What a nanobody needs to bind a Verrucomicrobiota peptidase M14 domain protein

The starting design is a 122-residue nanobody modelled against a largely helical patch of a peptidase M14 domain-containing protein from Verrucomicrobiota. All structures and binding effects here come from computation, and none is a laboratory measurement.

Target sequence: MIQPSELAQQISHSAEVIGYSISELSGDATLPILALRKEANPSSASPFRLYLSAGIHGDEPAGPLALLQLLSDASLPSDIDIVICPLINPSGFIAKTRENNKGHDLNRDFRHPKNPETTAVQQFLSNQAPFDLSICLHEDWESHGFYLYSLAPDADQSVPRKILEAVSIVGPIDLSTEIDGSPAESGLIQRQVDQEIKEREDWPEAFYLYSKSPHAHFTTESPSSTPIEQRIKMQTVAVLQAIDLVRSKREQAPT

Starting nanobody: EVQLQASGGGFVQPGGSLRLSCAASGATFDNHVEGWFRQAPGKEREFVSAILVLSRPLHYYADSVKGRFTISRDNSKNTVYLQMNSLRAEDTATYYCAWSRTEYDLDEYDYWGQGTQVTVSS

Numbering runs sequentially along each chain rather than following an antibody scheme. The nanobody's Val33, Leu52, Leu54 and Thr102 gather around target Ile169. From CDR2, Arg56 and Leu58 lie along the target helix carrying Val237, Leu240, Gln241 and Asp244. From CDR3, Glu103 and Tyr104 meet the target around Val170 and Gly171. In the framework, Tyr60 rests on target Lys233 and Lys66 pairs with target Asp73.

Each design is built from and compared with the best so far, called the parent. Changed residues are always the nanobody's, and the residues they contact are the target's.

Design 1. Asparagine goes in place of Leu54, which rests on Ala166 and Ile169, and tyrosine in place of Arg101, which grazes Ile169. Predicted affinity falls sharply, and no reliable binding position emerges. A polar amide probably suits this greasy patch poorly, though the change at 101 may contribute.

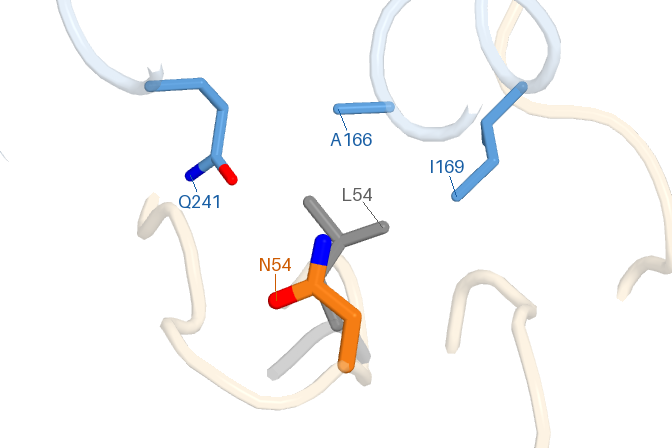
Asparagine in place of Leu54, overlaid on the parent's pose near Ala166, Ile169 and Gln241, with the old side chain gray, the new one orange and target residues blue. The close-ups each come from a single predicted structure, whose polar contacts are dashed; the discussion ignores those that don't recur across predictions.

Design 2. This has tyrosine in place of Asn31, methionine in place of Leu58, valine in place of Thr102 and leucine in place of Glu103. Asn31 brushes Glu165 and Ile169, Leu58 covers Val237, Leu240 and Gln241, and Thr102 leans on Ile169. Glu103 has a backbone hydrogen bond to Ile169, contact with Val170 and a salt bridge to Lys233. The calculation disfavors the set. Met58 keeps the same partners and Tyr31 settles on Glu165, but Val102 loosens and Leu103 retains only the backbone bond. The thinner CDR3 contact may be the cost.

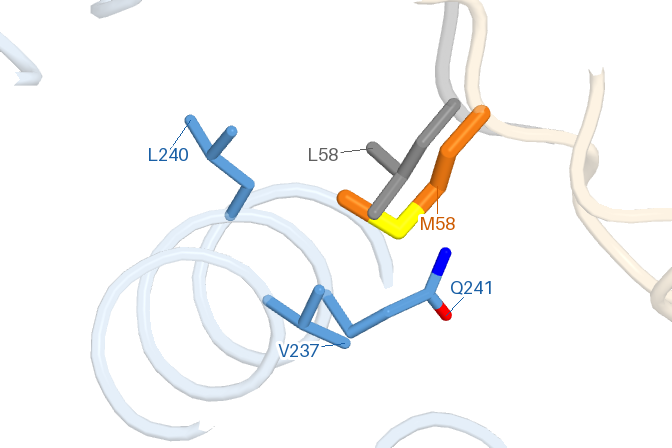
Methionine in place of Leu58, beside Val237, Leu240 and Gln241.

Design 3. Here glycine goes in place of Asn31, glutamine in place of Leu54, isoleucine in place of Leu58 and glutamate in place of Tyr104. Both leucines make nonpolar contacts, while Tyr104 lies across Ile169 through Pro172 and hydrogen-bonds to the backbone of Ser168 and Gly171. Computed binding goes down steeply, leaving no trustworthy pose. Making 54 and 104 polar together plausibly strips too much hydrophobic contact.

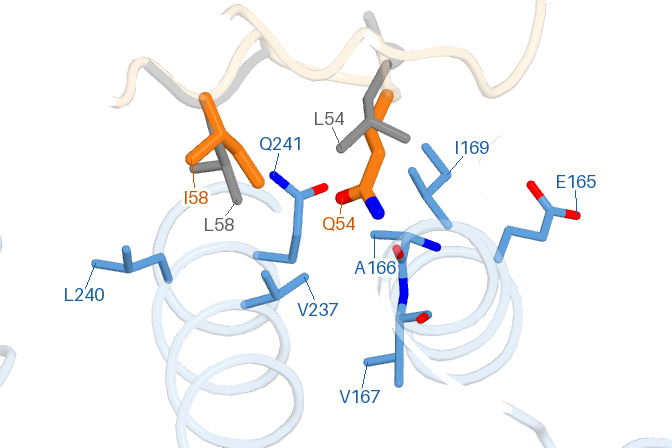
Glutamine in place of Leu54 and isoleucine in place of Leu58, overlaid on the parent's pose near Ala166, Ile169, Val237 and Leu240.

Design 4. The changes are proline in place of Ser55, serine in place of Arg56, glycine in place of Glu103 and asparagine in place of Asp105. Ser55 is marginal and Asp105 has no lasting contact. Arg56 lies against Asp244 and Leu245, hydrogen-bonds to Ser248 and makes a backbone bond with Gln241. Predicted affinity falls. Ser56 no longer reaches Leu245 or Ser248, and Gly103 gives up Val170 and the salt bridge, suggesting that these small residues cover too little.

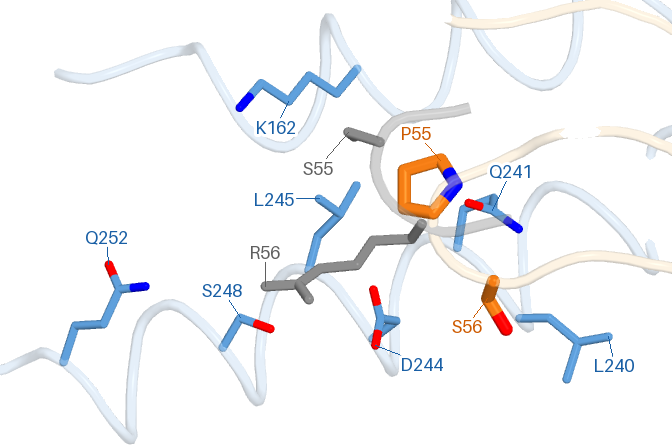
Serine in place of Arg56 and proline in place of Ser55, near Gln241, Asp244, Leu245 and Ser248.

Design 5. Glutamate goes in place of the peripheral Arg101, and glycine in place of Glu103, the partner of Val170 and Lys233. This pair is disfavored by the calculation. Gly103 bonds through its backbone to Ile169 and Lys233, but Val33 and Leu54 slip off Ile169 and Tyr60 leaves Lys233. Backbone bonds apparently cannot stand in for a side chain here.

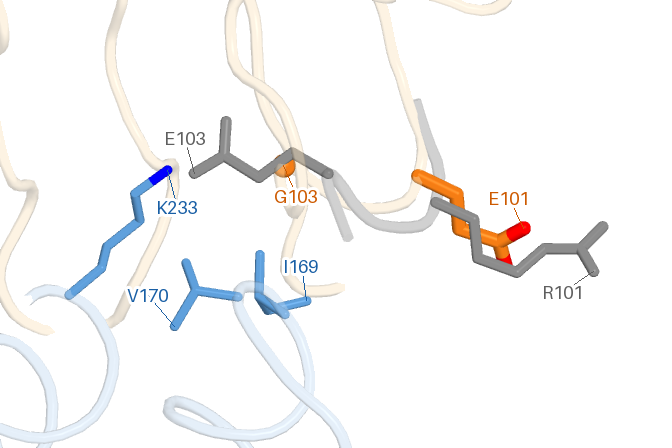
Glycine in place of Glu103 and glutamate in place of Arg101, near Ile169, Val170 and Lys233.

Design 6. This puts lysine in place of Arg56, on the helix by Asp244, and leucine in place of Tyr104, over Ile169 through Pro172. Computed binding goes down a long way. Lys56 loses Leu245 and Ser248, Leu104 touches only Val170 and Gly171 and makes no hydrogen bonds, and Glu103 comes off Val170. Both loops lose contact, so either change could be responsible.

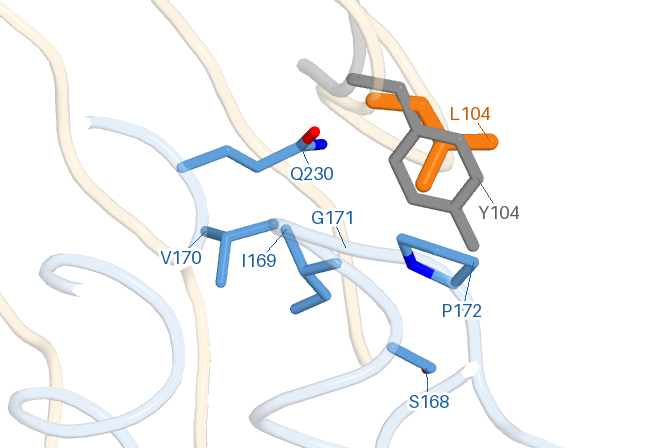
Leucine in place of Tyr104, beside the stretch from Ser168 to Pro172.

Design 7. Tyrosine goes in place of Arg56 and phenylalanine in place of Glu103, the residues facing Asp244 and Lys233 respectively. With them come glutamate in place of the peripheral Arg101 and asparagine in place of Asp107, which has no stable partner. Predicted affinity is about level, so the parent stays. Tyr56 reaches Leu240, Phe103 lies on Val170 and Lys233, and Ser55 gains a hydrogen bond to Asp244. These gains may be offset by Val33 and Thr102 leaving Ile169 and by the lost salt bridges of positions 66 and 103.

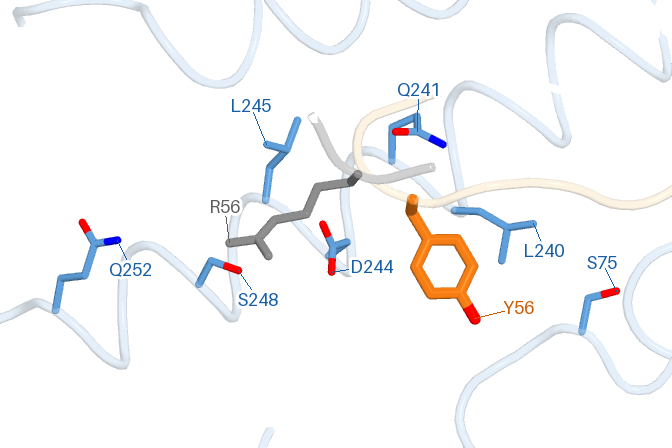
Tyrosine in place of Arg56, near Leu240, Gln241 and Asp244.

Design 8. Phenylalanine goes in place of Leu58, on Val237, Leu240 and Gln241, and aspartate in place of Glu103, by Val170 and Lys233. The calculation disfavors this design. Both new residues keep the old partners, while Arg56 trades its backbone bond with Gln241 for a salt bridge to Asp244. A bulky ring at 58 might nudge CDR2, but the contacts offer no clear explanation.

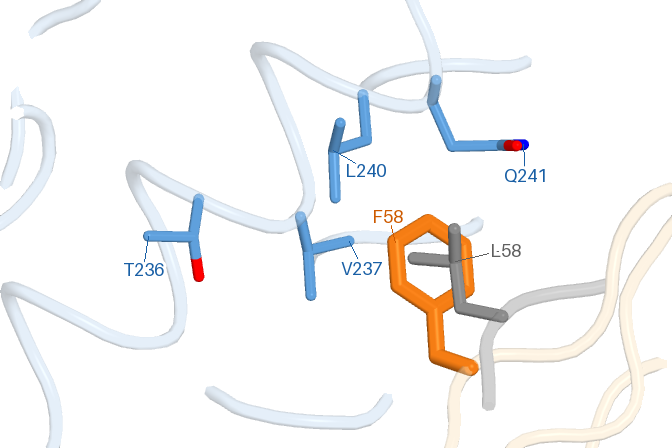
Phenylalanine in place of Leu58, near Val237, Leu240 and Gln241.

Design 9. This combines tyrosine in place of Arg56, beside Asp244 and Leu245, with isoleucine in place of Leu58, on Val237, Leu240 and Gln241. Predicted affinity rises, and this becomes the parent. Tyr56 lies on Leu240 and Asp244 and keeps the backbone bond to Gln241, while Ile58 covers Val237 and Leu240. Shared burial of Leu240 may outweigh the lost contacts of Val33 and Lys66. Each change also appeared in an earlier design that brought no gain, so neither earns the credit alone.

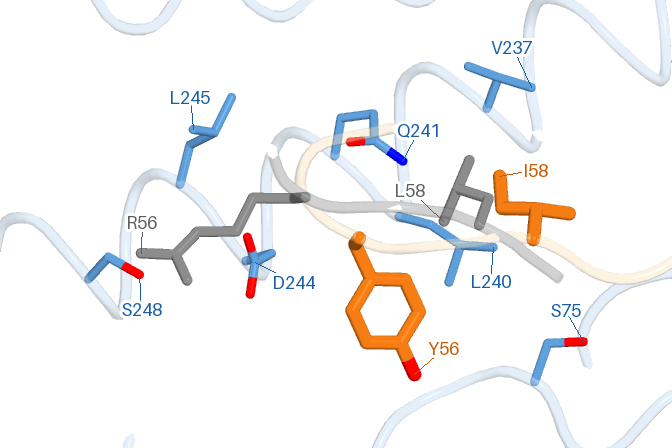
Tyrosine in place of Arg56 and isoleucine in place of Leu58, near Val237, Leu240 and Asp244.

Design 10. Leucine goes in place of His32, which skims Ile169, and serine in place of Leu54, now touching Ala166, Ile169 and Gln241. Computed binding goes down heavily, with no dependable placement on the target. Every polar replacement at 54 has ended this way, which suggests a need for hydrophobic bulk, although none was tested alone.

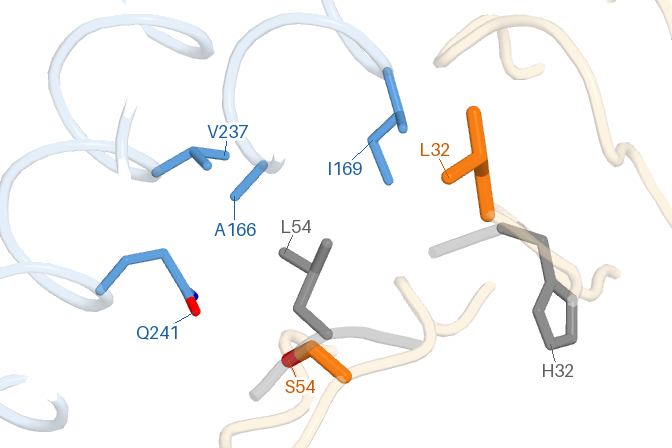
Serine in place of Leu54 and leucine in place of His32, overlaid on the parent's pose near Ala166, Ile169 and Gln241.

Design 11. This has arginine in place of Glu103, which pairs with Lys233, and phenylalanine in place of Tyr104, which covers Ile169 through Pro172. It is strongly disfavored by the calculation. Arg103 hardly reaches the target, and Phe104 takes over its backbone bond to Ile169 and its spot on Val170 and Lys233. Leu52 and Thr102 lose Ile169. Repulsion between Arg103 and Lys233 may have pushed the loop out of register.

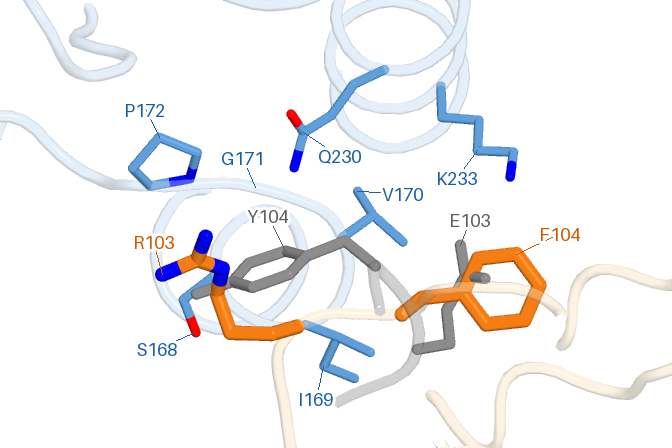
Phenylalanine in place of Tyr104 and arginine in place of Glu103, near Ile169, Val170 and Lys233.

Design 12. Leucine goes in place of Tyr56, proline in place of Thr102, isoleucine in place of Glu103 and alanine in place of Tyr104. The old residues hold Leu240 and Asp244 on one side and Ile169 through Pro172 on the other. Predicted affinity falls drastically, and the model finds no convincing complex. Rewriting the contacting tip of CDR3 is a likely cause, but the changes cannot be separated.

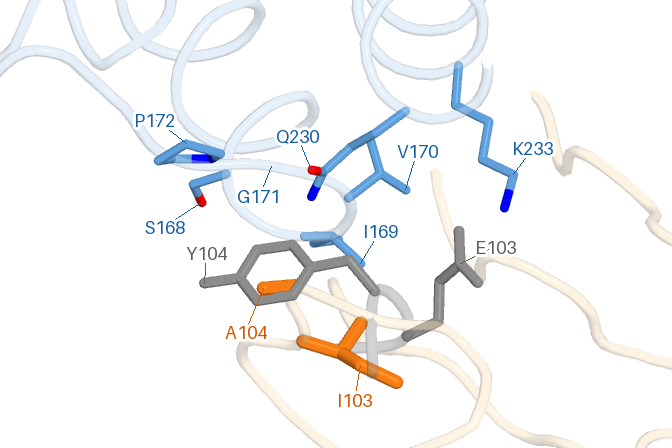
Isoleucine in place of Glu103 and alanine in place of Tyr104, near Ile169, Val170 and Lys233.

Design 13. Threonine goes in place of Leu52, which sits on Ile169 and Val170, and proline in place of Glu103, whose backbone bonds to Ile169. Computed binding goes far down, again without a credible pose. Proline has no backbone NH to donate and may disrupt that bond, while threonine offers less nonpolar surface.

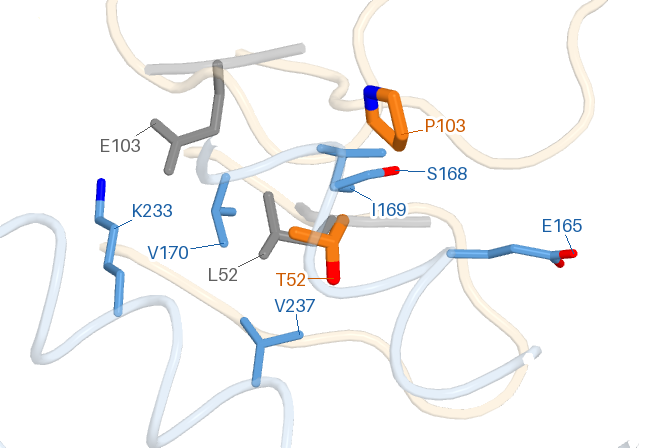
Proline in place of Glu103 and threonine in place of Leu52, overlaid on the parent's pose near Ile169, Val170 and Lys233.

Design 14. This puts asparagine in place of Ser55, which brushes Gln241, Asp244 and Leu245, and proline in place of Tyr104, on Ile169 through Pro172. Predicted affinity is essentially unchanged, and the parent is kept. Asn55 stays marginal and Pro104 makes no lasting contact. The contacts do not explain this tolerance, but it means the earlier setbacks cannot simply be blamed on losing Tyr104.

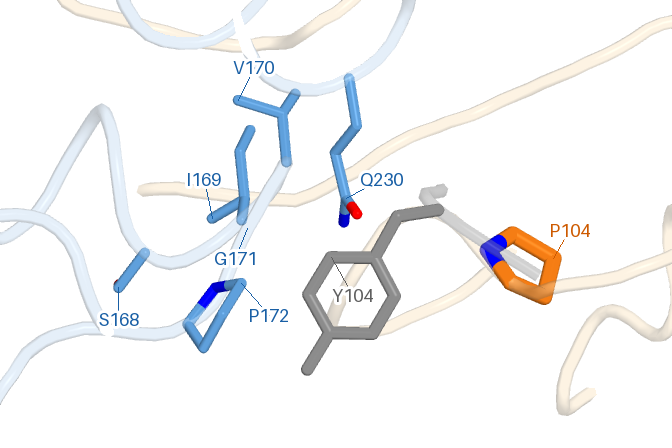
Proline in place of Tyr104, beside the stretch from Ser168 to Pro172.

Design 15. Phenylalanine goes in place of Glu103, which contacts Ile169, Val170 and Lys233. It comes with glutamate in place of Leu106, asparagine in place of Asp107 and aspartate in place of Glu108, all positions without stable target contacts. The calculation favors this design, and it is carried forward. Phe103 keeps the backbone bond and lies on Val170 and Lys233 without a salt bridge. Tyr104 regains its hydrogen bonds to Ser168 and Gly171, while Leu52 leaves Val170. The ring probably suits valine and lysine's aliphatic stem, though the other changes could help by shaping the loop.

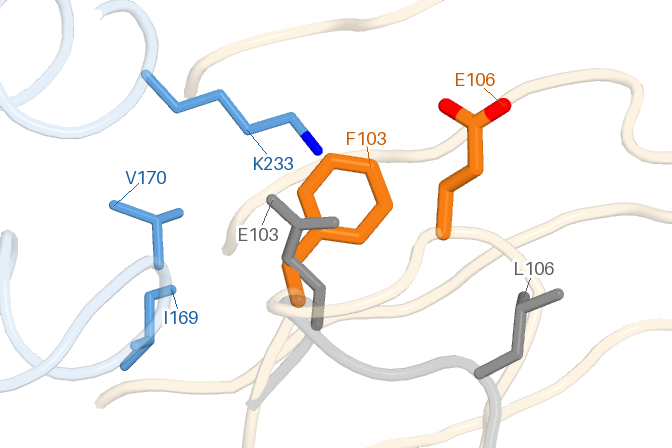
Phenylalanine in place of Glu103 and glutamate in place of Leu106, with Ile169, Val170 and Lys233.

Design 15 is the best overall, with a confidently modelled interface and higher predicted affinity than the start. It carries Tyr56, Ile58, Phe103, Glu106, Asn107 and Asp108.

Final nanobody: EVQLQASGGGFVQPGGSLRLSCAASGATFDNHVEGWFRQAPGKEREFVSAILVLSYPIHYYADSVKGRFTISRDNSKNTVYLQMNSLRAEDTATYYCAWSRTFYDENDYDYWGQGTQVTVSS

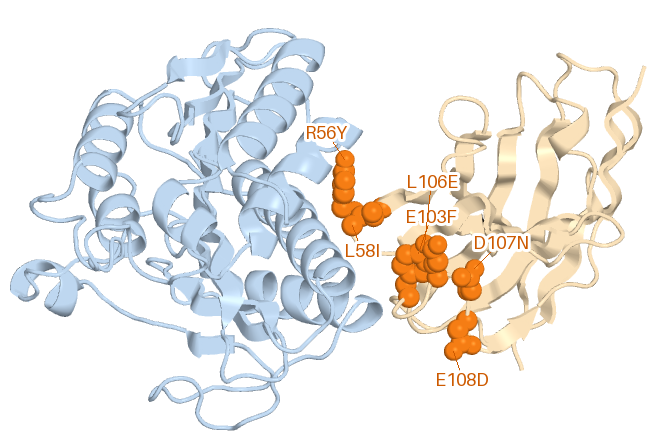
The final complex, with the target pale blue, the nanobody pale orange and side chains that differ from the start as orange spheres.

For this target, the predictions favor hydrophobic cover on neighboring patches, secured by backbone hydrogen bonds. Around target Ile169, they favor keeping nanobody Leu52, Leu54 and Thr102. Along target Val237 to Asp244, they favor tyrosine at nanobody position 56 paired with isoleucine at 58. Position 103 does best with a side chain that reaches target Val170 and Lys233 while preserving the backbone bond to Ile169. Glutamate and phenylalanine both do this, so the salt bridge looks optional. Tyrosine is a sound choice at 104, though proline was tolerated. The predictions argue against polar residues at 54 and against glycine, proline or a positive charge at 103, with the caution that each was tested alongside other changes.